# Shaping a minibinder against a DUF4145 protein

The target is a DUF4145 domain-containing protein, possibly just one domain of it. The site is a mostly helical surface where hydrophobic side chains lie among charged ones, and the 67-residue binder meets it mainly with its first and third helices.

Target sequence: MDELVQRCNSLLDDMTKFPLKQYDEYGELPYYYHTNMTQRLQKWISSVSNLISITVSERNHFHIECQKLISDEHFKTSVPYHVVERLSGLLESFRDELQQGLLRKLEYIVMATTFDEFLDHAEHFHKGGKQQESSVLASVVFEDTIRKIAKKNLIEEKGVDLETIINELTKIDVFTPVKANRAKGFGAVRNKALHAQWSEFDLKDVGGLISGTRELIEKYL

Starting binder: DEDFKEAFEDMKRLFSRLREKLEKYGLVDDNKELFDLIDKFIDLDPNGDPEAFAKFALRFSDVFFNR

All structures and outcomes here are computed, and none has been checked by experiment. Each candidate is made from and compared with the baseline, the best design so far. Mutations are always in the binder, and residues numbered above 67 belong to the target.

## 1. What do glutamate in place of Leu14 and tyrosine in place of Phe15 do?

In the first helix, Leu14 rests against Phe118, His121 and Leu137, while Phe15 also meets Phe118. The candidate ranks far worse, with no reliable placement on the target. Adding a charge and a hydroxyl to this greasy patch is probably costly, though neither mutation can be blamed individually.

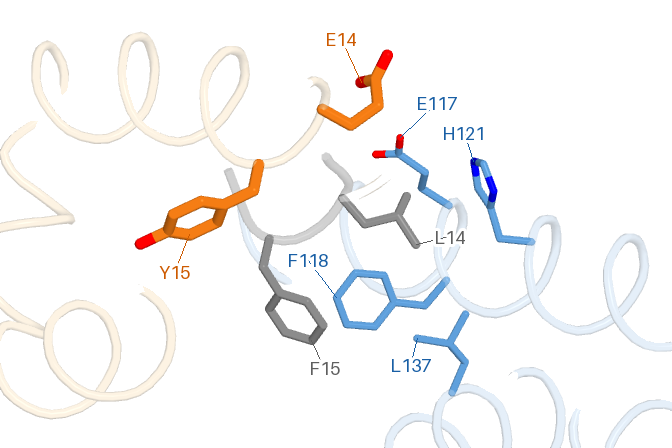
Glutamate 14 and tyrosine 15 overlaid near Phe118, His121 and Leu137, with old side chains gray, new ones orange and target residues blue. Each close-up shows one of several predicted models, with close polar atoms joined by dashes; the text goes by what most predictions agree on, which may be fewer bonds.

## 2. How does tryptophan in place of Asn66 fare?

Asn66, late in the third helix, only grazes Lys158 and Gly159. The mutation is predicted to be harmful. The large ring lies against Gly159, Val160 and Asp161, and binder Ser61 gains hydrogen bonds, but the binder's Asp10 and Asn31 lose their contacts. Those distant losses may outweigh the gains.

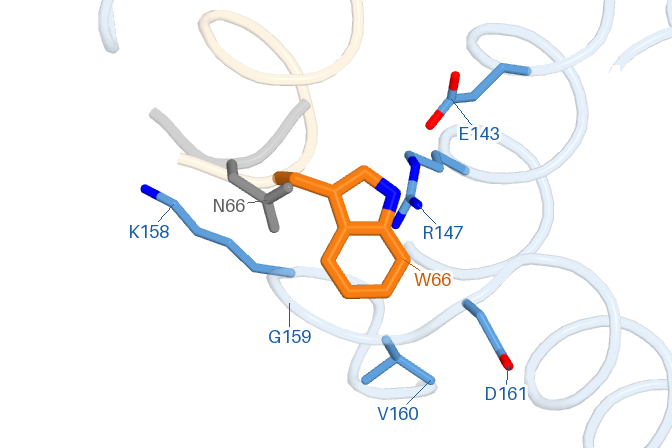
Tryptophan in place of Asn66, near Gly159, Val160 and Asp161.

## 3. What about glycine in place of Ser61?

This third-helix serine sits lightly against Val140, Glu143, Arg190 and Leu194. Computed binding goes down, and no dependable pose emerges. Such faint contacts explain little, but glycine's flexibility may weaken the helix.

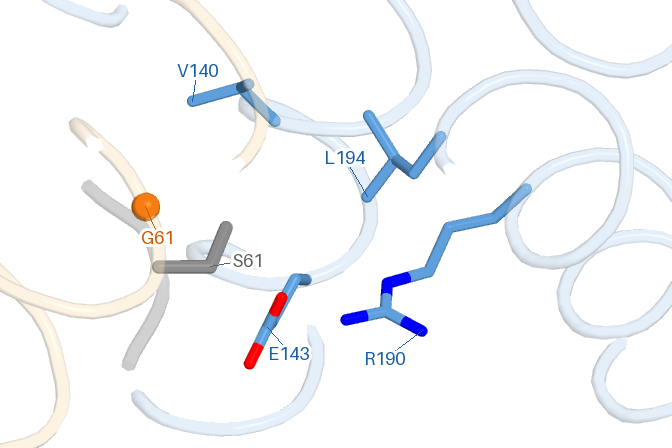
Glycine in place of Ser61, near Val140, Glu143, Arg190 and Leu194.

## 4. What follows from leucine in place of Met11 and arginine in place of Lys21?

Both lie in the first helix, Met11 against Leu137 and Lys21 against Val110. The modelled interaction gets much stronger, making this the new baseline. Leu11 touches Phe125 and Glu133 as well as Leu137. Arg21 keeps Val110 and adds a hydrogen bond to Thr114 and a salt bridge to Glu117. Broader packing and arginine's multiple hydrogen-bond donors may both contribute.

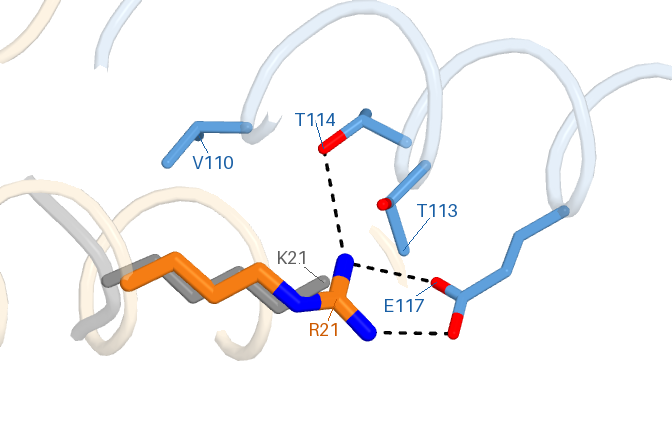
Arginine in place of Lys21, near Val110, Thr114 and Glu117.

## 5. How do glutamate in place of Leu22, tyrosine in place of Leu27 and isoleucine in place of Ala54 play out?

Leu22 has no lasting target contact. Leu27, in a loop, nestles against Leu103, Glu107 and Val110, and third-helix Ala54 against Leu194 and Trp198. The combination is computed to be strongly unfavorable. The binder docks differently, with Tyr27 on the target's Val56, Glu22 brushing Ile109, and Ile54 on Gln132, Glu133 and Trp198. The larger side chains may not fit the original arrangement.

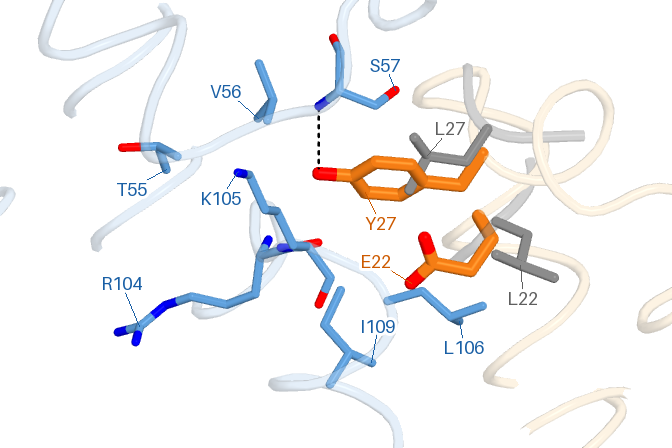
Tyrosine 27 and glutamate 22, with the old binder superimposed, near the target's Val56, Leu106 and Ile109.

## 6. What comes of isoleucine in place of Leu14, methionine in place of Tyr25 and aspartate in place of Glu51?

Leu14 contacts Phe118, His121 and Leu137, Tyr25 covers Val110, and third-helix Glu51 meets Ala196. This candidate ranks much worse. The binder shifts: Ile14 touches Glu117 and Phe118, Met25 moves to Ile109, and Asp51 hydrogen-bonds to Trp198. Disturbed first-helix packing is a plausible cause, though the three effects cannot be separated.

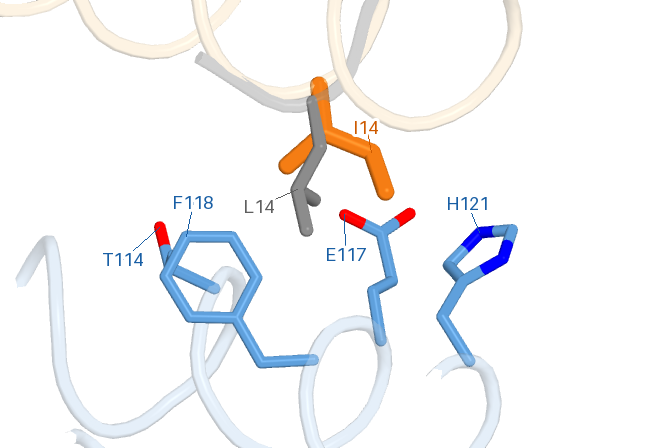
Isoleucine in place of Leu14, with the old binder superimposed, near Glu117, Phe118 and His121.

## 7. How does tyrosine in place of Phe64 compare?

Phe64 lays its ring on Met111 and Phe115 from the third helix. Computed binding goes up, and the tyrosine is carried forward. It has the same two partners, so the contacts leave the gain unexplained. The hydroxyl may suit the polar surroundings of this hydrophobic patch.

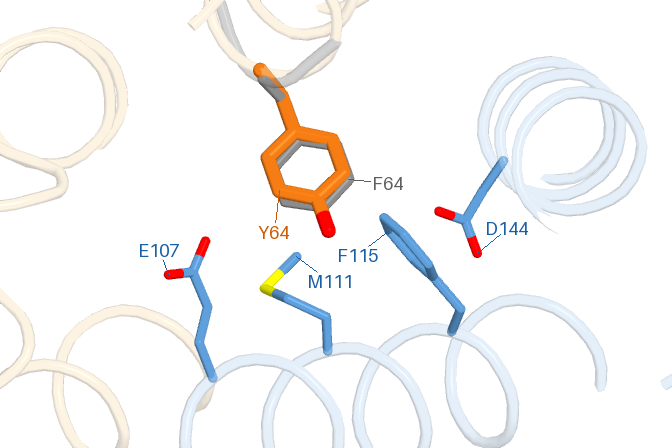
Tyrosine in place of Phe64, near Glu107, Met111, Phe115 and Asp144.

## 8. What happens with valine in place of Phe4, alanine in place of Leu14 and leucine in place of Arg67?

Phe4 leans on Glu133, and Leu14 on Phe118, His121 and Leu137. The terminal Arg67 forms a salt bridge with Glu107 and a backbone hydrogen bond with Lys158. The modelled interaction gets far weaker. In a shifted pose, Val4 meets Phe125 and Lys130, Ala14 retains only Phe118, and Leu67 exchanges the salt bridge for contact with Leu106. Lost bulk and lost charge could both matter.

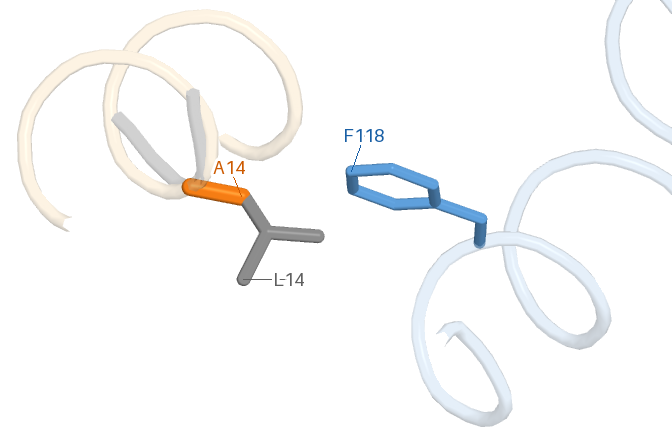
Alanine in place of Leu14, with the old binder superimposed, beside Phe118.

## 9. What does asparagine in place of Arg67 do?

Arg67 pairs with Glu107 through its side chain and Lys158 through its backbone. This mutation is predicted to be very harmful. The backbone bond survives, but the salt bridge disappears and several first-helix contacts go too. Leucine also lost that bridge, which suggests that the long, positive side chain anchors this end.

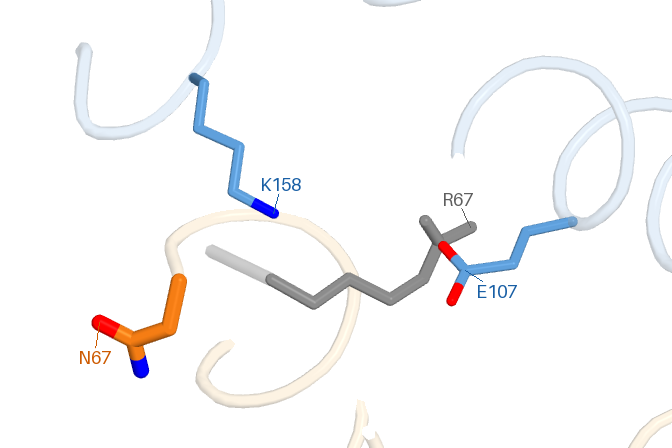
Asparagine in place of Arg67, near Glu107 and Lys158.

## 10. And alanine in place of Leu14 by itself?

The leucine spans Phe118, His121 and Leu137. Computed binding drops sharply. Alanine still touches Phe118 and Leu137 but misses His121, and binder Pro50 loses Gln132 and Trp198. A methyl group probably fills too little of this space.

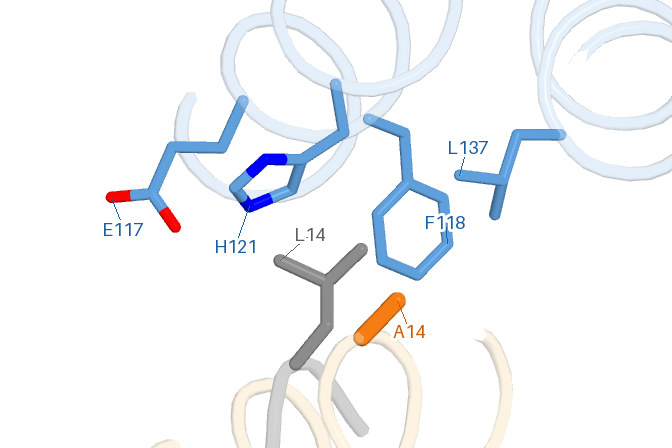
Alanine in place of Leu14, near Phe118, His121 and Leu137.

## 11. What is the effect of glutamate in place of Asp10, arginine in place of Asp30 and serine in place of Asp49?

First-helix Asp10 just reaches Phe125. In the loops, Asp30 skims Gln100 and Leu103, and Asp49 has no regular target partner. The candidate ranks better and becomes the baseline. The longer Glu10 hydrogen-bonds to His121 and His124 and lies against Phe125. Arg30 hydrogen-bonds to Gln100, rests on Leu103 and forms a salt bridge with Glu107, while Ser49 stays clear of the target. Extra reach and complementary charge plausibly help, though no mutation is tested alone.

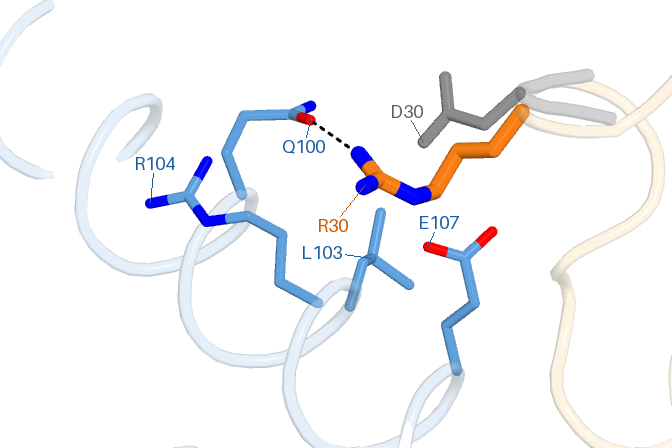
Arginine in place of Asp30, near Gln100, Leu103 and Glu107.

## 12. How do methionine in place of Phe15, isoleucine in place of Arg21 and serine in place of Arg30 fare?

Phe15 touches Phe118. Arg21 engages Val110, Thr114 and Glu117, and Arg30 engages Gln100, Leu103 and Glu107. Together the mutations are computed to be highly unfavorable. Met15 and Ser30 make no sustained contact, and Ile21 keeps only Val110. Removing two salt bridges and an aromatic contact likely accounts for the drop.

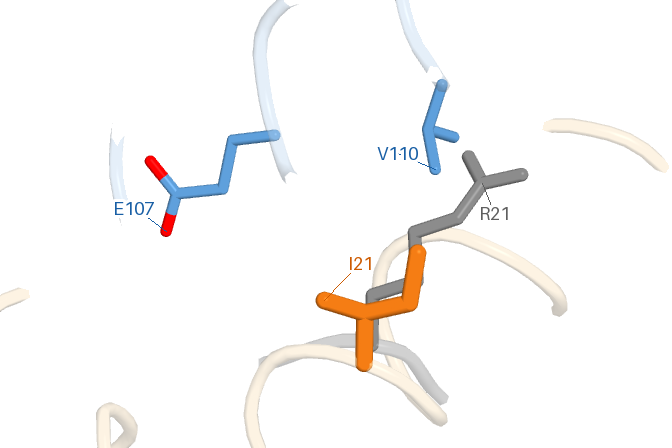
Isoleucine in place of Arg21, with the old binder superimposed, near Glu107 and Val110.

## 13. What about histidine in place of Leu14, methionine in place of Phe15 and alanine in place of Phe65?

Leu14 now sits against Phe118 and His121, Phe15 against Phe118, and third-helix Phe65 across Glu143, Asp144 and Arg147. The result ranks far worse. His14 hydrogen-bonds to Glu117 and His121 but leaves Phe118, which Met15 still touches. Ala65 scarcely reaches Arg147 and Lys158. The new hydrogen bonds apparently cannot repay the lost packing.

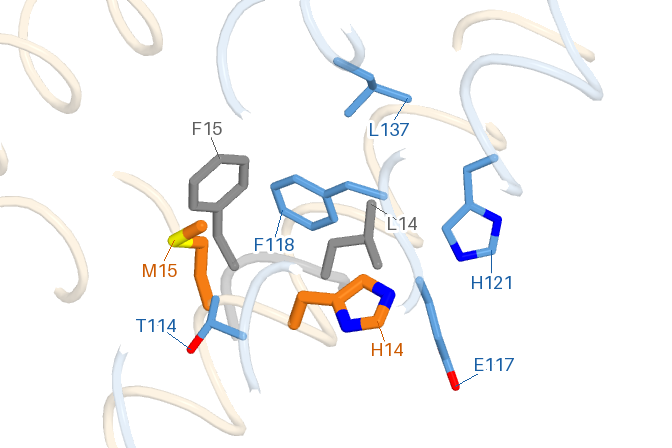
Histidine 14 and methionine 15, near Glu117, Phe118 and His121.

## 14. What do phenylalanine in place of Leu14 and arginine in place of Glu51 bring?

Leu14 adjoins Phe118 and His121, and Glu51 now hydrogen-bonds to Trp198. The modelled interaction gets weaker. Phe14 keeps both partners and adds Glu117, but binder Arg17 loses its salt bridge to that glutamate, and Glu10 its bond to His124. Arg51 gives up Trp198 and lies on Ala196. Crowding by the ring, the missing Trp198 bond, or both may be responsible.

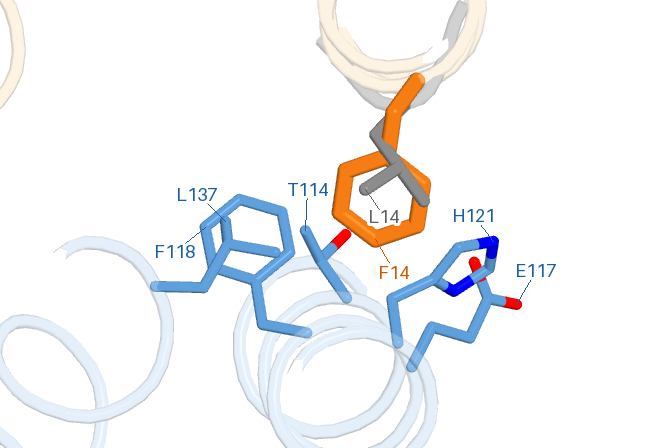
Phenylalanine in place of Leu14, near Glu117, Phe118 and His121.

## 15. How do asparagine in place of Asp3 and alanine in place of Leu22 compare?

These first-helix residues make only glancing contact, Asp3 with Lys130 and Leu22 with Val110. The pair is predicted to be harmless, with no clear gain, so the baseline stays. Both replacements touch just as lightly, suggesting that these positions contribute little directly.

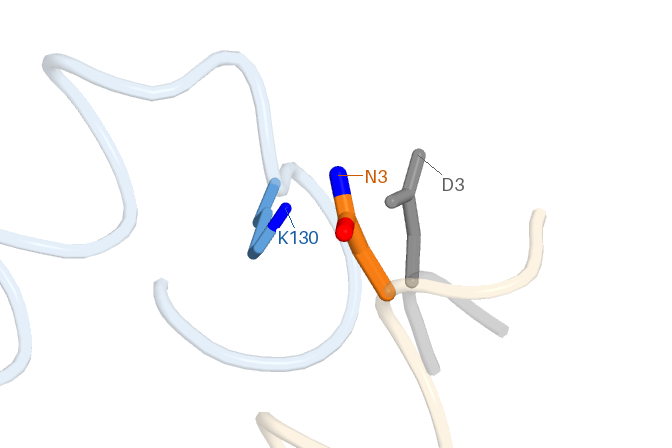
Asparagine in place of Asp3, beside Lys130.

## 16. What happens with aspartate in place of Ala7?

Ala7, in the first helix, lies against Phe125 and Glu133. The candidate ranks about the same and is not kept. Asp7 holds both contacts and gains a salt bridge to Lys130, but sits near the like-charged Glu133, while binder Glu10 loses His124. Gains and costs may cancel.

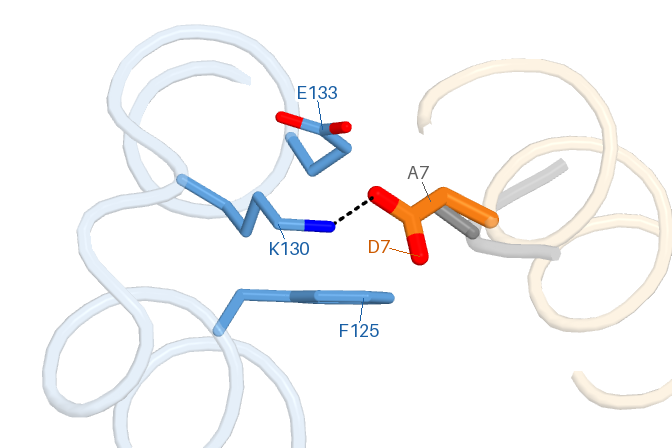
Aspartate in place of Ala7, near Phe125, Lys130 and Glu133.

## What does this target want from a binder?

The best design is candidate 11, carrying Glu10, Leu11, Arg21, Arg30, Ser49 and Tyr64. It ranks far better than the start, with a confidently predicted interface.

Final binder: DEDFKEAFEELKRLFSRLRERLEKYGLVDRNKELFDLIDKFIDLDPNGSPEAFAKFALRFSDVYFNR

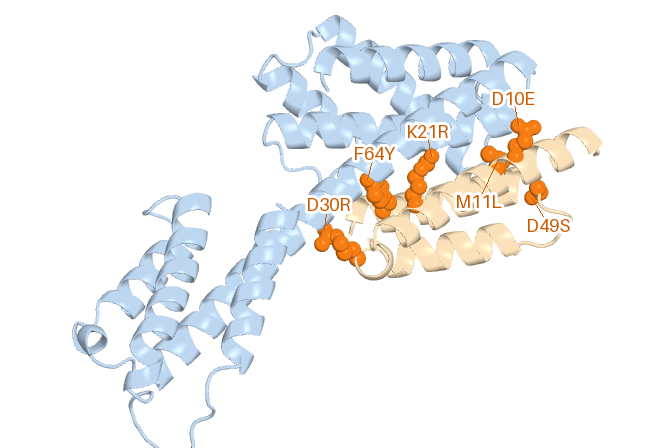
The final complex, with the target pale blue, the binder pale orange and side chains that differ from the start as orange spheres.

The predictions favor a hydrophobic first-helix face, with the binder's Leu11, Leu14, Phe15 and Leu18 covering Met111, Phe118, Phe125 and Leu137. Every candidate replacing Leu14 ranks worse, although only alanine is tested alone. On the third helix, the favored design has small Ala54 against Leu194 and Trp198, and aromatic rings at 60, 64 and 65, with tyrosine preferred over phenylalanine at 64.

Around this core, the models favor long polar side chains: arginines at 17 and 21 for Glu117, arginines at 30 and 67 for Glu107, and glutamate at 10 for His121 and His124. They disfavor shrinking Leu14, asparagine at 67, glycine at 61 and tryptophan at 66, and show no net reward for a salt bridge that also brings like charges together.